Reshaping a minibinder for a COQ10 START domain

A phenylalanine on a loop marks this site on the coenzyme Q-binding protein COQ10 START domain-containing protein from Corethron hystrix. Nearby lie a largely hydrophobic helical stretch and strands bearing methionine and leucine. Structures and binding effects here are computed, not measured, and may be mistaken.

Target: MVHRSDVIQAPPEAVWSYLSVPKNWPEWDPDITSIVEGDGTDEAVMVEGSKMAVQFSNGMAGTCNFPVAEPHKFCRWEFSFFAGLMKGIGTFTLTPQESDDGTVTKFDYTFSMEGFVGSIMSVVGNKAIIEGTENGLANIAKHFAK

Starting binder, 73 residues: SDEEKKKLLKEIREKFKEILKILIKNGNYEMFWFLQMAMDIIYSESDLDVEQLEEILEHLEKGLEKLEKEENN

Structure prediction before any mutation:
């Protein structure tokens, strides 16, 4: 499991509004090509229990589920490939903090790979998983810089 | 040790081959190519230690058992 945190220069409500639209996810995670619900004509919003289709830049296609979604506070998402033999499990936790310029967000981001194939990749591709998590967090923080 | 790593890598390669046979037989070509890439990475990278190689072998053994059970259905 990889865990990284940073202080994002926006209140939790603003950070959640950005992250709760899975169509935005390719902006901060370039390994993701798209996350869409149904035929993709409507803009999907993450709510607890949502199920969507995910496409990765390497050509893999799978599902993206949101088993937990607590607005402005916490999300757990789950990517699933190969009929569940490879899963990516992520969380982000938003904690309000006071700063000189108002409320900002302490953002905690975790990611892990599970399942038979996922567990092999967590060992084989550990460095890439760590770097991807660090880059994703940096991109989220950069979205709210200035 | 280097000898311990070589032994583990040989066992890992044989388990991958068993799994890949099942995937081809069952038409799981996308997963086959993905695992073929993983095997190539393991063999080309010498940075994995004995504990990491043992962990990989354990997951391969469990995965093979699961795939063999599903093949019989």
């Amino acid at each position: 499991m990889v865990h990284r945190s940073d202080v994002i220069q926006a209140p939790p409500e603003a950070v959640w509004s950005y992250l709760s639209v899975p169509k935005n996810w390719p902006e901060w995670d370039p390994d993701i090509t798209s996350i869409v619900e149904g035929d993709g004509t409507d803009e999907a919003v993450m709510v607890e229990g949502s199920k969507m289709a995910v496409q990765f830049s390497n050509g893999m296609a799978g599902t993206c589920n949101f088993p937990v979604a607590e607005p402005h506070k916490f999300c757990r998402w789950e990517f699933s490939f190969f009929a569940g033999l490879m899963k990516g499990i992520g969380t982000f936790t938003l904690t309000p903090q006071e700063s000189d310029d108002g409320t900002v967000t302490k953002f905690d981001y975790t990611f892990s790979m599970e399942g038979f194939v996922g567990s092999i990749m967590s060992v084989v591709g550990n460095k890439a998983i760590i770097e991807g998590t660090e880059n994703g967090l940096a991109n989220i923080a950069k979205h709210f810089a200035k | 040790s280097d000898e311990e790593k070589k032994k583990l890598l040989k066992e890992i390669r044989e388990k991958f081959k068993e799994i890949l046979k099942i995937l081809i037989k069952n038409g799981n070509y996308e997963m086959f190519w993905f695992l073929q890439m993983a095997m190539d990475i393991i063999y080309s990278e010498s940075d994995l230690d004995v504990e990491q190689l043992e962990e990989i072998l354990e997951h391969l053994e469990k995965g093979l058992e699961k795939l063999e059970k599903e093949e019989n259905n």

That phenylalanine is the target's Phe82, and its helical stretch runs from Phe116 to Gly125. The binder faces the site mainly with its second and third helices. Every mutation is in the binder, and each round is compared with the reference, the best design so far.

Round 1. What follows from Glu30Phe and Ile56Met, where Glu30 rests against target Phe82 and Ile56 against target Val123 and Val124?

Prediction: The pair is predicted to be strongly deleterious. No reliable binding arrangement emerges, so neither mutation can be singled out.

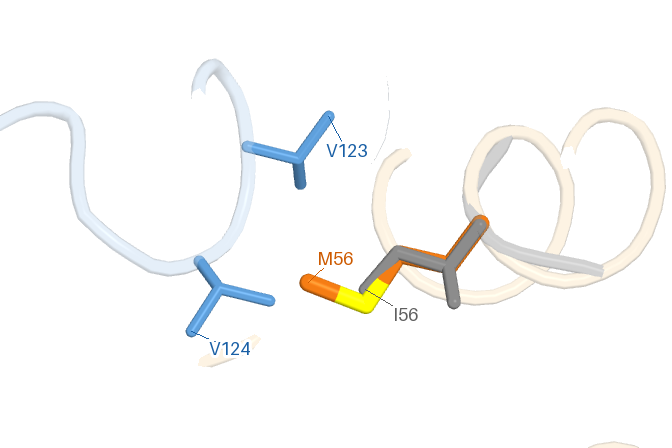
Ile56Met is overlaid on the reference pose near Val123 and Val124, with the old side chain gray, the new one orange and target residues blue. These views use one predicted model apiece and draw its polar contacts as dashes; the discussion ignores those that don't recur across predictions.

Round 2. How do Glu30Lys, Leu35Ile, Glu55Lys and Gly63Lys fare? On the target, Glu30 meets Phe82, Leu35 meets Phe116 and Val117, Glu55 meets Val123, and Gly63 grazes Phe116.

Prediction: Strongly deleterious, with the modelled binder's placement uncertain. Added positive charge may suit this greasy surface poorly.

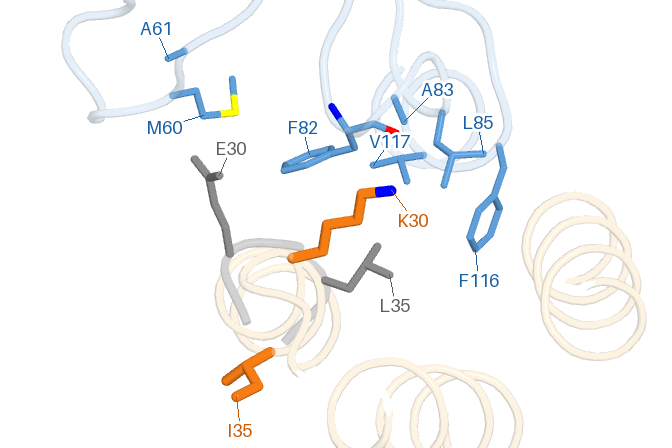
Glu30Lys and Leu35Ile are overlaid on the reference pose near target Phe82, Phe116 and Val117.

Round 3. What about Met31Leu and Ala38Leu? Met31 touches target Phe82, Leu85, Phe116 and Val117, while Ala38 only just reaches target Met121 and Val124.

Prediction: Together they are predicted to be strongly beneficial, and this design becomes the reference. Leu31 keeps only Phe82 and Val117, Leu38 settles against Met121, and binder Ile19 loses its firm contact with Phe116. Leucine may fill space that alanine left empty, though the credit cannot be divided between the mutations.

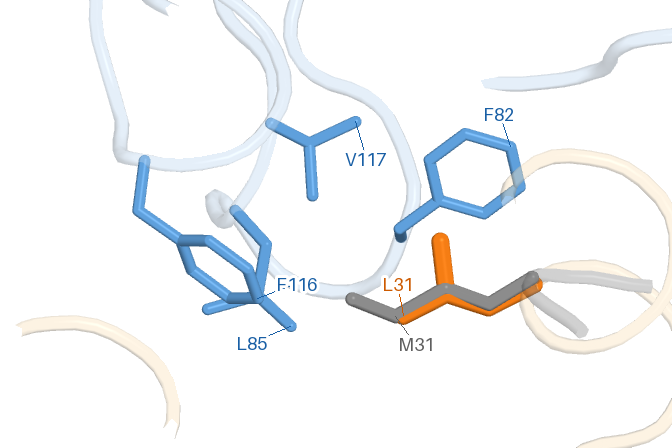
Met31Leu is shown with target Phe82, Leu85, Phe116 and Val117.

Round 4. Consider Phe34Tyr, Gln52Glu, Ile56Phe and Lys66Arg. Phe34 nestles among target Met60, Phe82, Met86, Val117 and Met121. Gln52 touches target Val123, Ile56 target Ile120 and Val123, and Lys66 target Leu85. What results?

Prediction: A large deleterious effect is expected, and no dependable pose is found. Tyrosine's hydroxyl may lack a partner in that nonpolar pocket, but the other mutations could also be responsible.

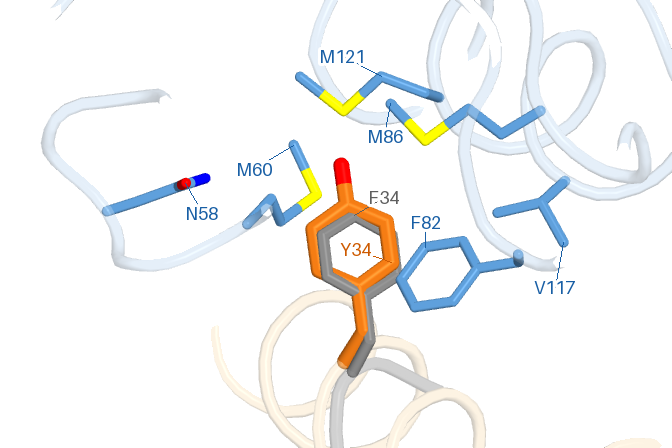
Phe34Tyr is shown among target Met60, Phe82, Met86, Val117 and Met121.

Round 5. Leu31 lies against target Phe82 and Val117, and Ile56 against target Ile120 and Val123. What do Leu31Phe and Ile56Arg do?

Prediction: They are predicted to be highly deleterious, leaving the complex unresolved. The ring may crowd its neighbours, and arginine brings charge to a hydrophobic patch.

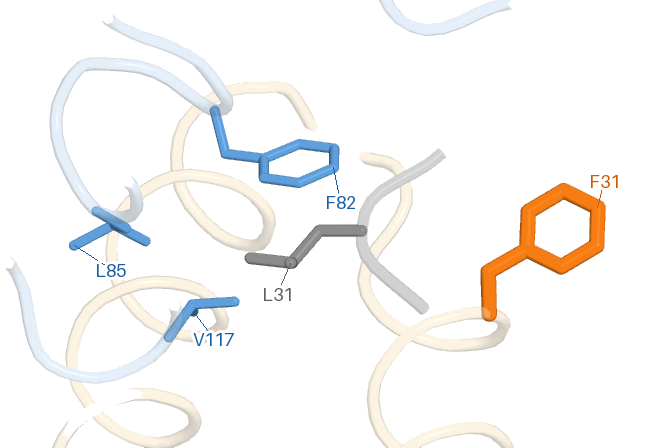
Leu31Phe is overlaid on the reference pose beside target Phe82, Leu85 and Val117.

Round 6. What is the effect of Leu31His, Ile56Pro, Leu60Thr and Leu67Val? Leu31 and Ile56 have the partners just described, Leu60 contacts target Ile120, and Leu67 contacts target Phe116.

Prediction: The computed effect is strongly deleterious, without a trustworthy pose. Proline tends to break helices, and the other mutations give up hydrophobic surface, so several causes are plausible.

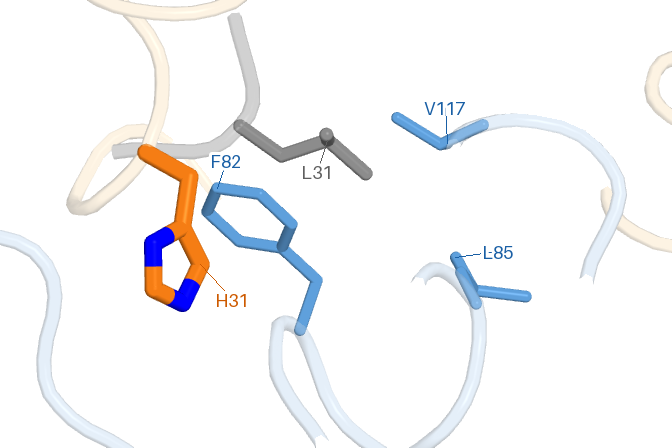
Leu31His is overlaid on the reference pose beside target Phe82, Leu85 and Val117.

Round 7. With Phe34 in its pocket and Lys66 against target Leu85, how do Phe34Val and Lys66Arg compare?

Prediction: This combination is predicted to be markedly deleterious. Val34 retains target Phe82 and Val117 but loses Met60, Met86 and Met121, and Arg66 finds no stable partner. Binder Leu31 and Leu35 leave Val117, Leu35 shifts to Phe116, and binder His59 leaves Ile120. Valine is probably too short to reach the methionines.

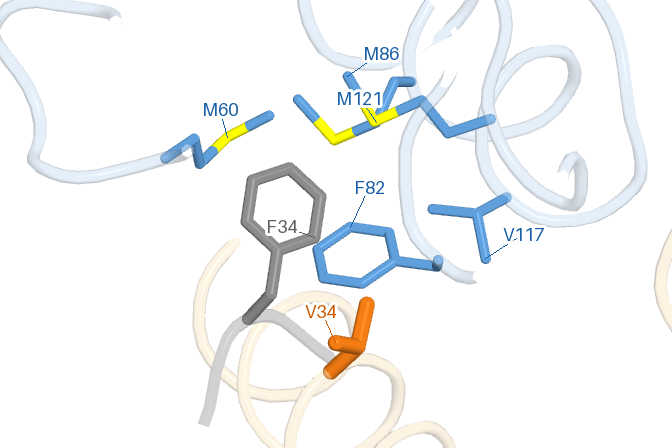
Phe34Val is shown with target Met60, Phe82, Met86, Val117 and Met121.

Round 8. What happens with Leu31Phe and Leu60Phe, replacing leucines that touch target Phe82 and Val117, and target Ile120, respectively?

Prediction: The modelled result is severely deleterious, and the binder has no well-defined position. Both side chains remain hydrophobic, which suggests a problem of size or shape.

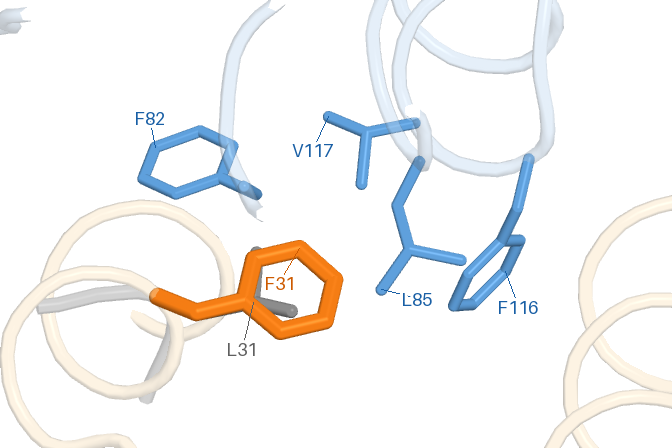
Leu31Phe is shown with target Phe82, Leu85, Phe116 and Val117.

Round 9. How about Phe34Asp and Leu67Phe, given that Phe34 occupies the target's methionine-lined pocket and Leu67 touches target Phe116?

Prediction: The two are predicted to be strongly deleterious. Asp34 keeps only Phe82, while Phe67 stays on Phe116. Binder Leu31, Leu38 and Leu60 gain target Leu85, Ile120 and Phe116 respectively, but binder Leu31 and Leu35 lose Val117 and binder Ile41 loses Val124. A short, charged side chain is likely a poor occupant of this pocket.

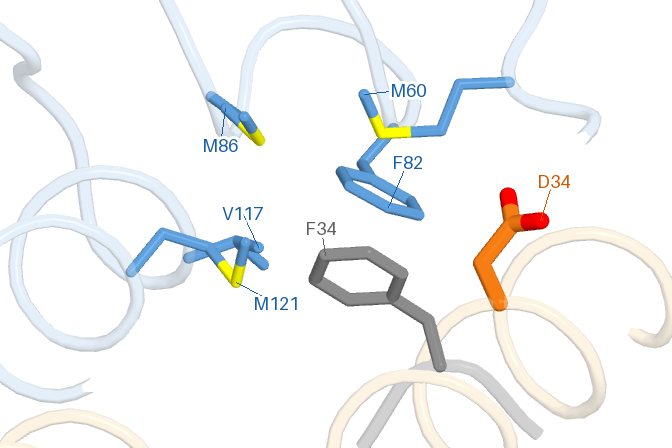
Phe34Asp is shown with target Met60, Phe82, Met86, Val117 and Met121.

Round 10. Take Ile19Tyr, Glu30Ile, Leu31Ile and Glu55Ile. On the target, Ile19 brushes Phe116, Glu30 meets Phe82, Leu31 meets Phe82 and Val117, and Glu55 meets Val123. What changes?

Prediction: Expect a heavily deleterious effect. No convincing complex is modelled, so contacts cannot explain it, but adding hydrophobic residues is evidently not enough.

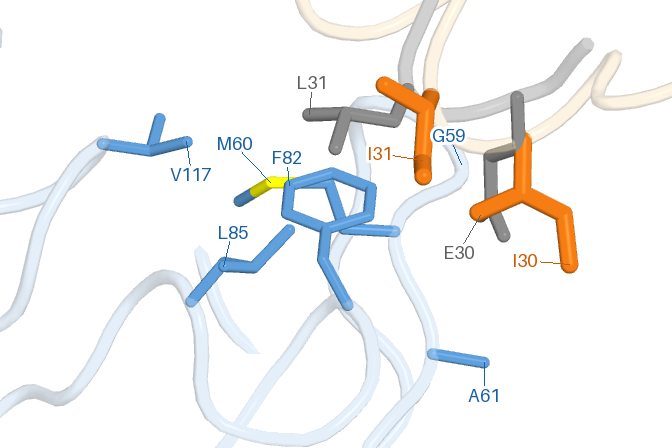
Leu31Ile and Glu30Ile are shown near target Met60, Phe82, Leu85 and Val117.

Round 11. What do Glu30Phe and Gly63Lys bring, with Glu30 against target Phe82 and Gly63 skimming target Phe116?

Prediction: Their predicted effect is strongly deleterious, with no secure pose. Both appeared in earlier unfavorable sets, but neither has been tested alone.

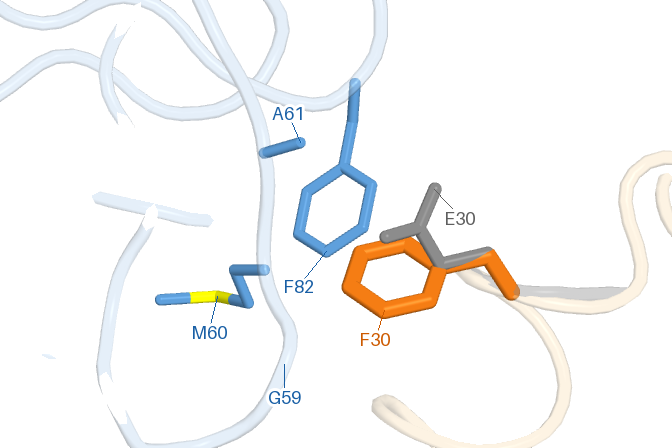
Glu30Phe is overlaid on the reference pose near target Gly59, Met60, Ala61 and Phe82.

Round 12. How do Ile19Leu, Leu38Tyr, Gln52Ile and Glu55Arg perform? Ile19 brushes target Phe116, Leu38 rests on target Met121, and Gln52 and Glu55 both touch target Val123.

Prediction: This set is predicted to be very deleterious, and its docking is uncertain. Tyrosine may overfill the space that accepts leucine, although it is only one suspect.

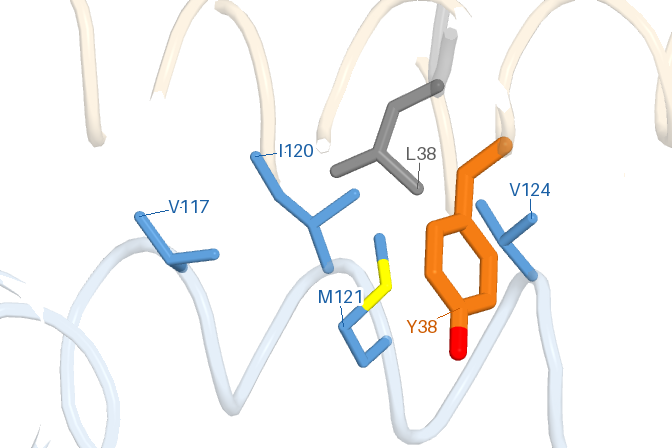
Leu38Tyr is shown with target Val117, Ile120, Met121 and Val124.

Round 13. Leu35 touches target Val117, and Gly63 grazes target Phe116. What comes of Leu35Ile and Gly63Met?

Prediction: The computed outcome is strongly deleterious. Ile35 keeps Val117, Met63 reaches Phe116 and Val117, and binder Lys62 and Lys66 gain Phe116. However, binder Phe34 and Leu38 both lose target Met121. The long methionine may prop the binder away from that deeper contact.

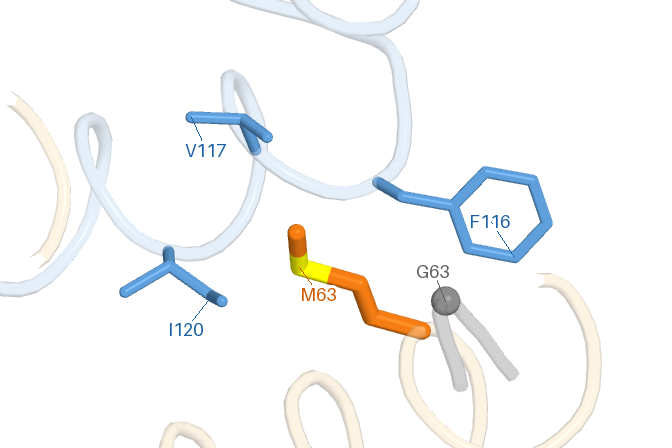
Gly63Met is shown with target Phe116, Val117 and Ile120.

Round 14. What of Ile41Met, Ile42Thr, Glu55Val and Gly63Thr? Both isoleucines lie against target Val124, Glu55 touches target Val123, and Gly63 grazes target Phe116.

Prediction: The set is predicted to be beneficial and becomes the reference, carrying Leu31 and Leu38 with it. Met41 holds Val124 while Thr42 only brushes it, Val55 sits on Val123, and Thr63 lightly meets Phe116 and Val117. Binder Leu38 gains Ile120, Ile56 gains Val124, and His59 gains Phe116. The binder may seat better along the target helix, though no single mutation can be credited.

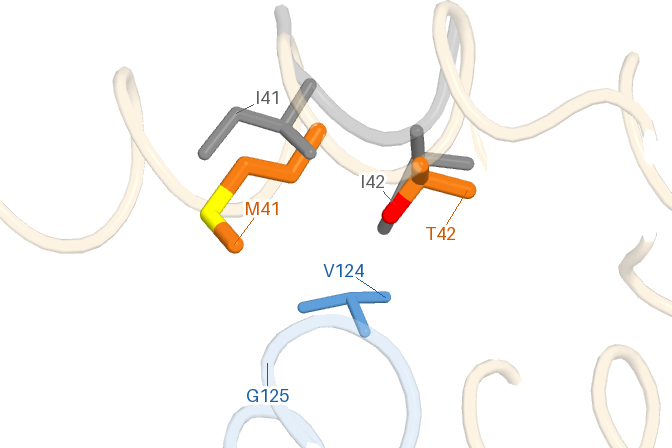
Ile41Met and Ile42Thr are shown with target Val124 and Gly125.

Round 15. What follows from Leu48Phe and His59Phe? Leu48, in a loop, skims target Val123 and Val124. His59 contacts target Phe116, Ser119 and Ile120 and hydrogen bonds to Ser119.

Prediction: A strongly deleterious change is predicted, with no credible pose. Phenylalanine cannot make histidine's hydrogen bond, which may contribute.

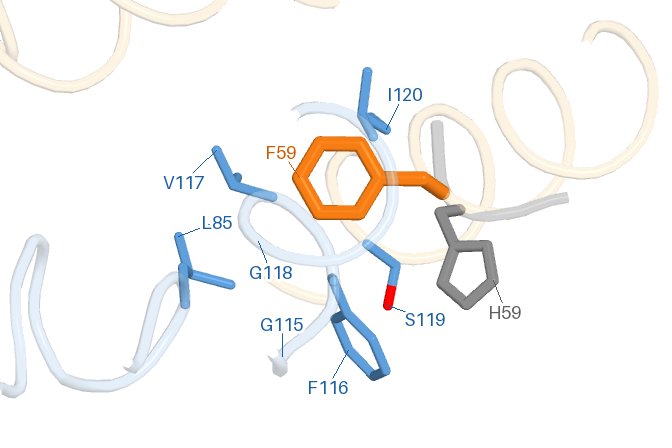
His59Phe is overlaid on the reference pose near target Phe116, Ser119 and Ile120.

Round 16. How do Leu31Met, Leu35His, Glu45Pro and Ile56Ala fare? On the target, Leu31 meets Phe82 and Val117, Leu35 meets Val117, loop residue Glu45 grazes Val124, and Ile56 spans Ile120, Val123 and Val124.

Prediction: They are predicted to be strongly deleterious, and the bound arrangement is unclear. Alanine probably leaves a gap, and histidine adds polarity beside a valine.

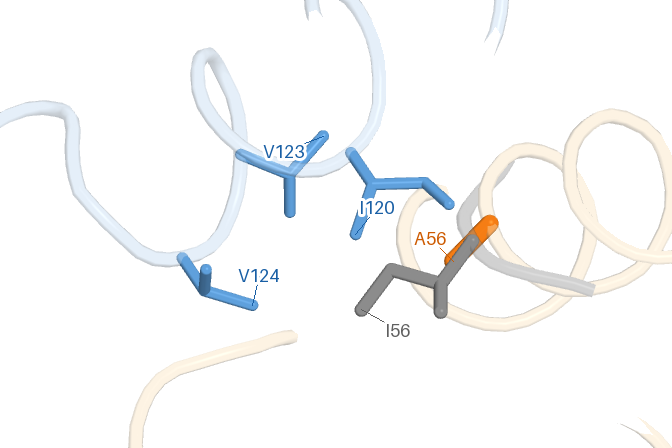
Ile56Ala is overlaid on the reference pose near target Ile120, Val123 and Val124.

The best design is the one from round 14, carrying Met31Leu, Ala38Leu, Ile41Met, Ile42Thr, Glu55Val and Gly63Thr. It is predicted to be far better than the start, and its interface is modelled with confidence.

Final binder: SDEEKKKLLKEIREKFKEILKILIKNGNYELFWFLQMLMDMTYSESDLDVEQLEVILEHLEKTLEKLEKEENN

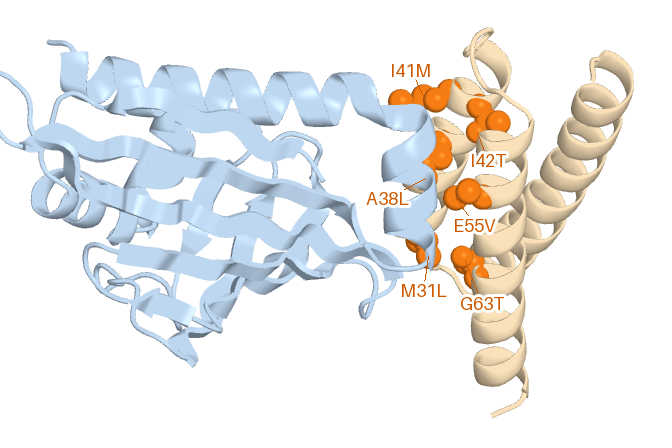
The final complex shows the target in pale blue, the binder in pale orange and the side chains that differ from the start as orange spheres.

The predictions favor closely fitted hydrophobic side chains, bearing in mind that no mutation was tested alone. On the binder's second helix, they favor Phe34 in the pocket by target Phe82, flanked by Leu31 and Leu35 on target Val117, Leu38 on target Ile120 and Met121, and Met41 on target Val124. On the third, they favor aliphatic Val55, Ile56 and Leu60 along the target helix, His59 hydrogen bonding to target Ser119, and a small residue at 63. Binder Gln52 borders target Val123, while Lys62 and Lys66 border target Phe116.

They disfavor designs that replace binder Glu30, Phe34 or Ile56, put rings at 31, 38 or 60, place long side chains at 63, or add positive charge facing the target helix. Extra contacts at the rim do not appear to compensate for losing target Met121.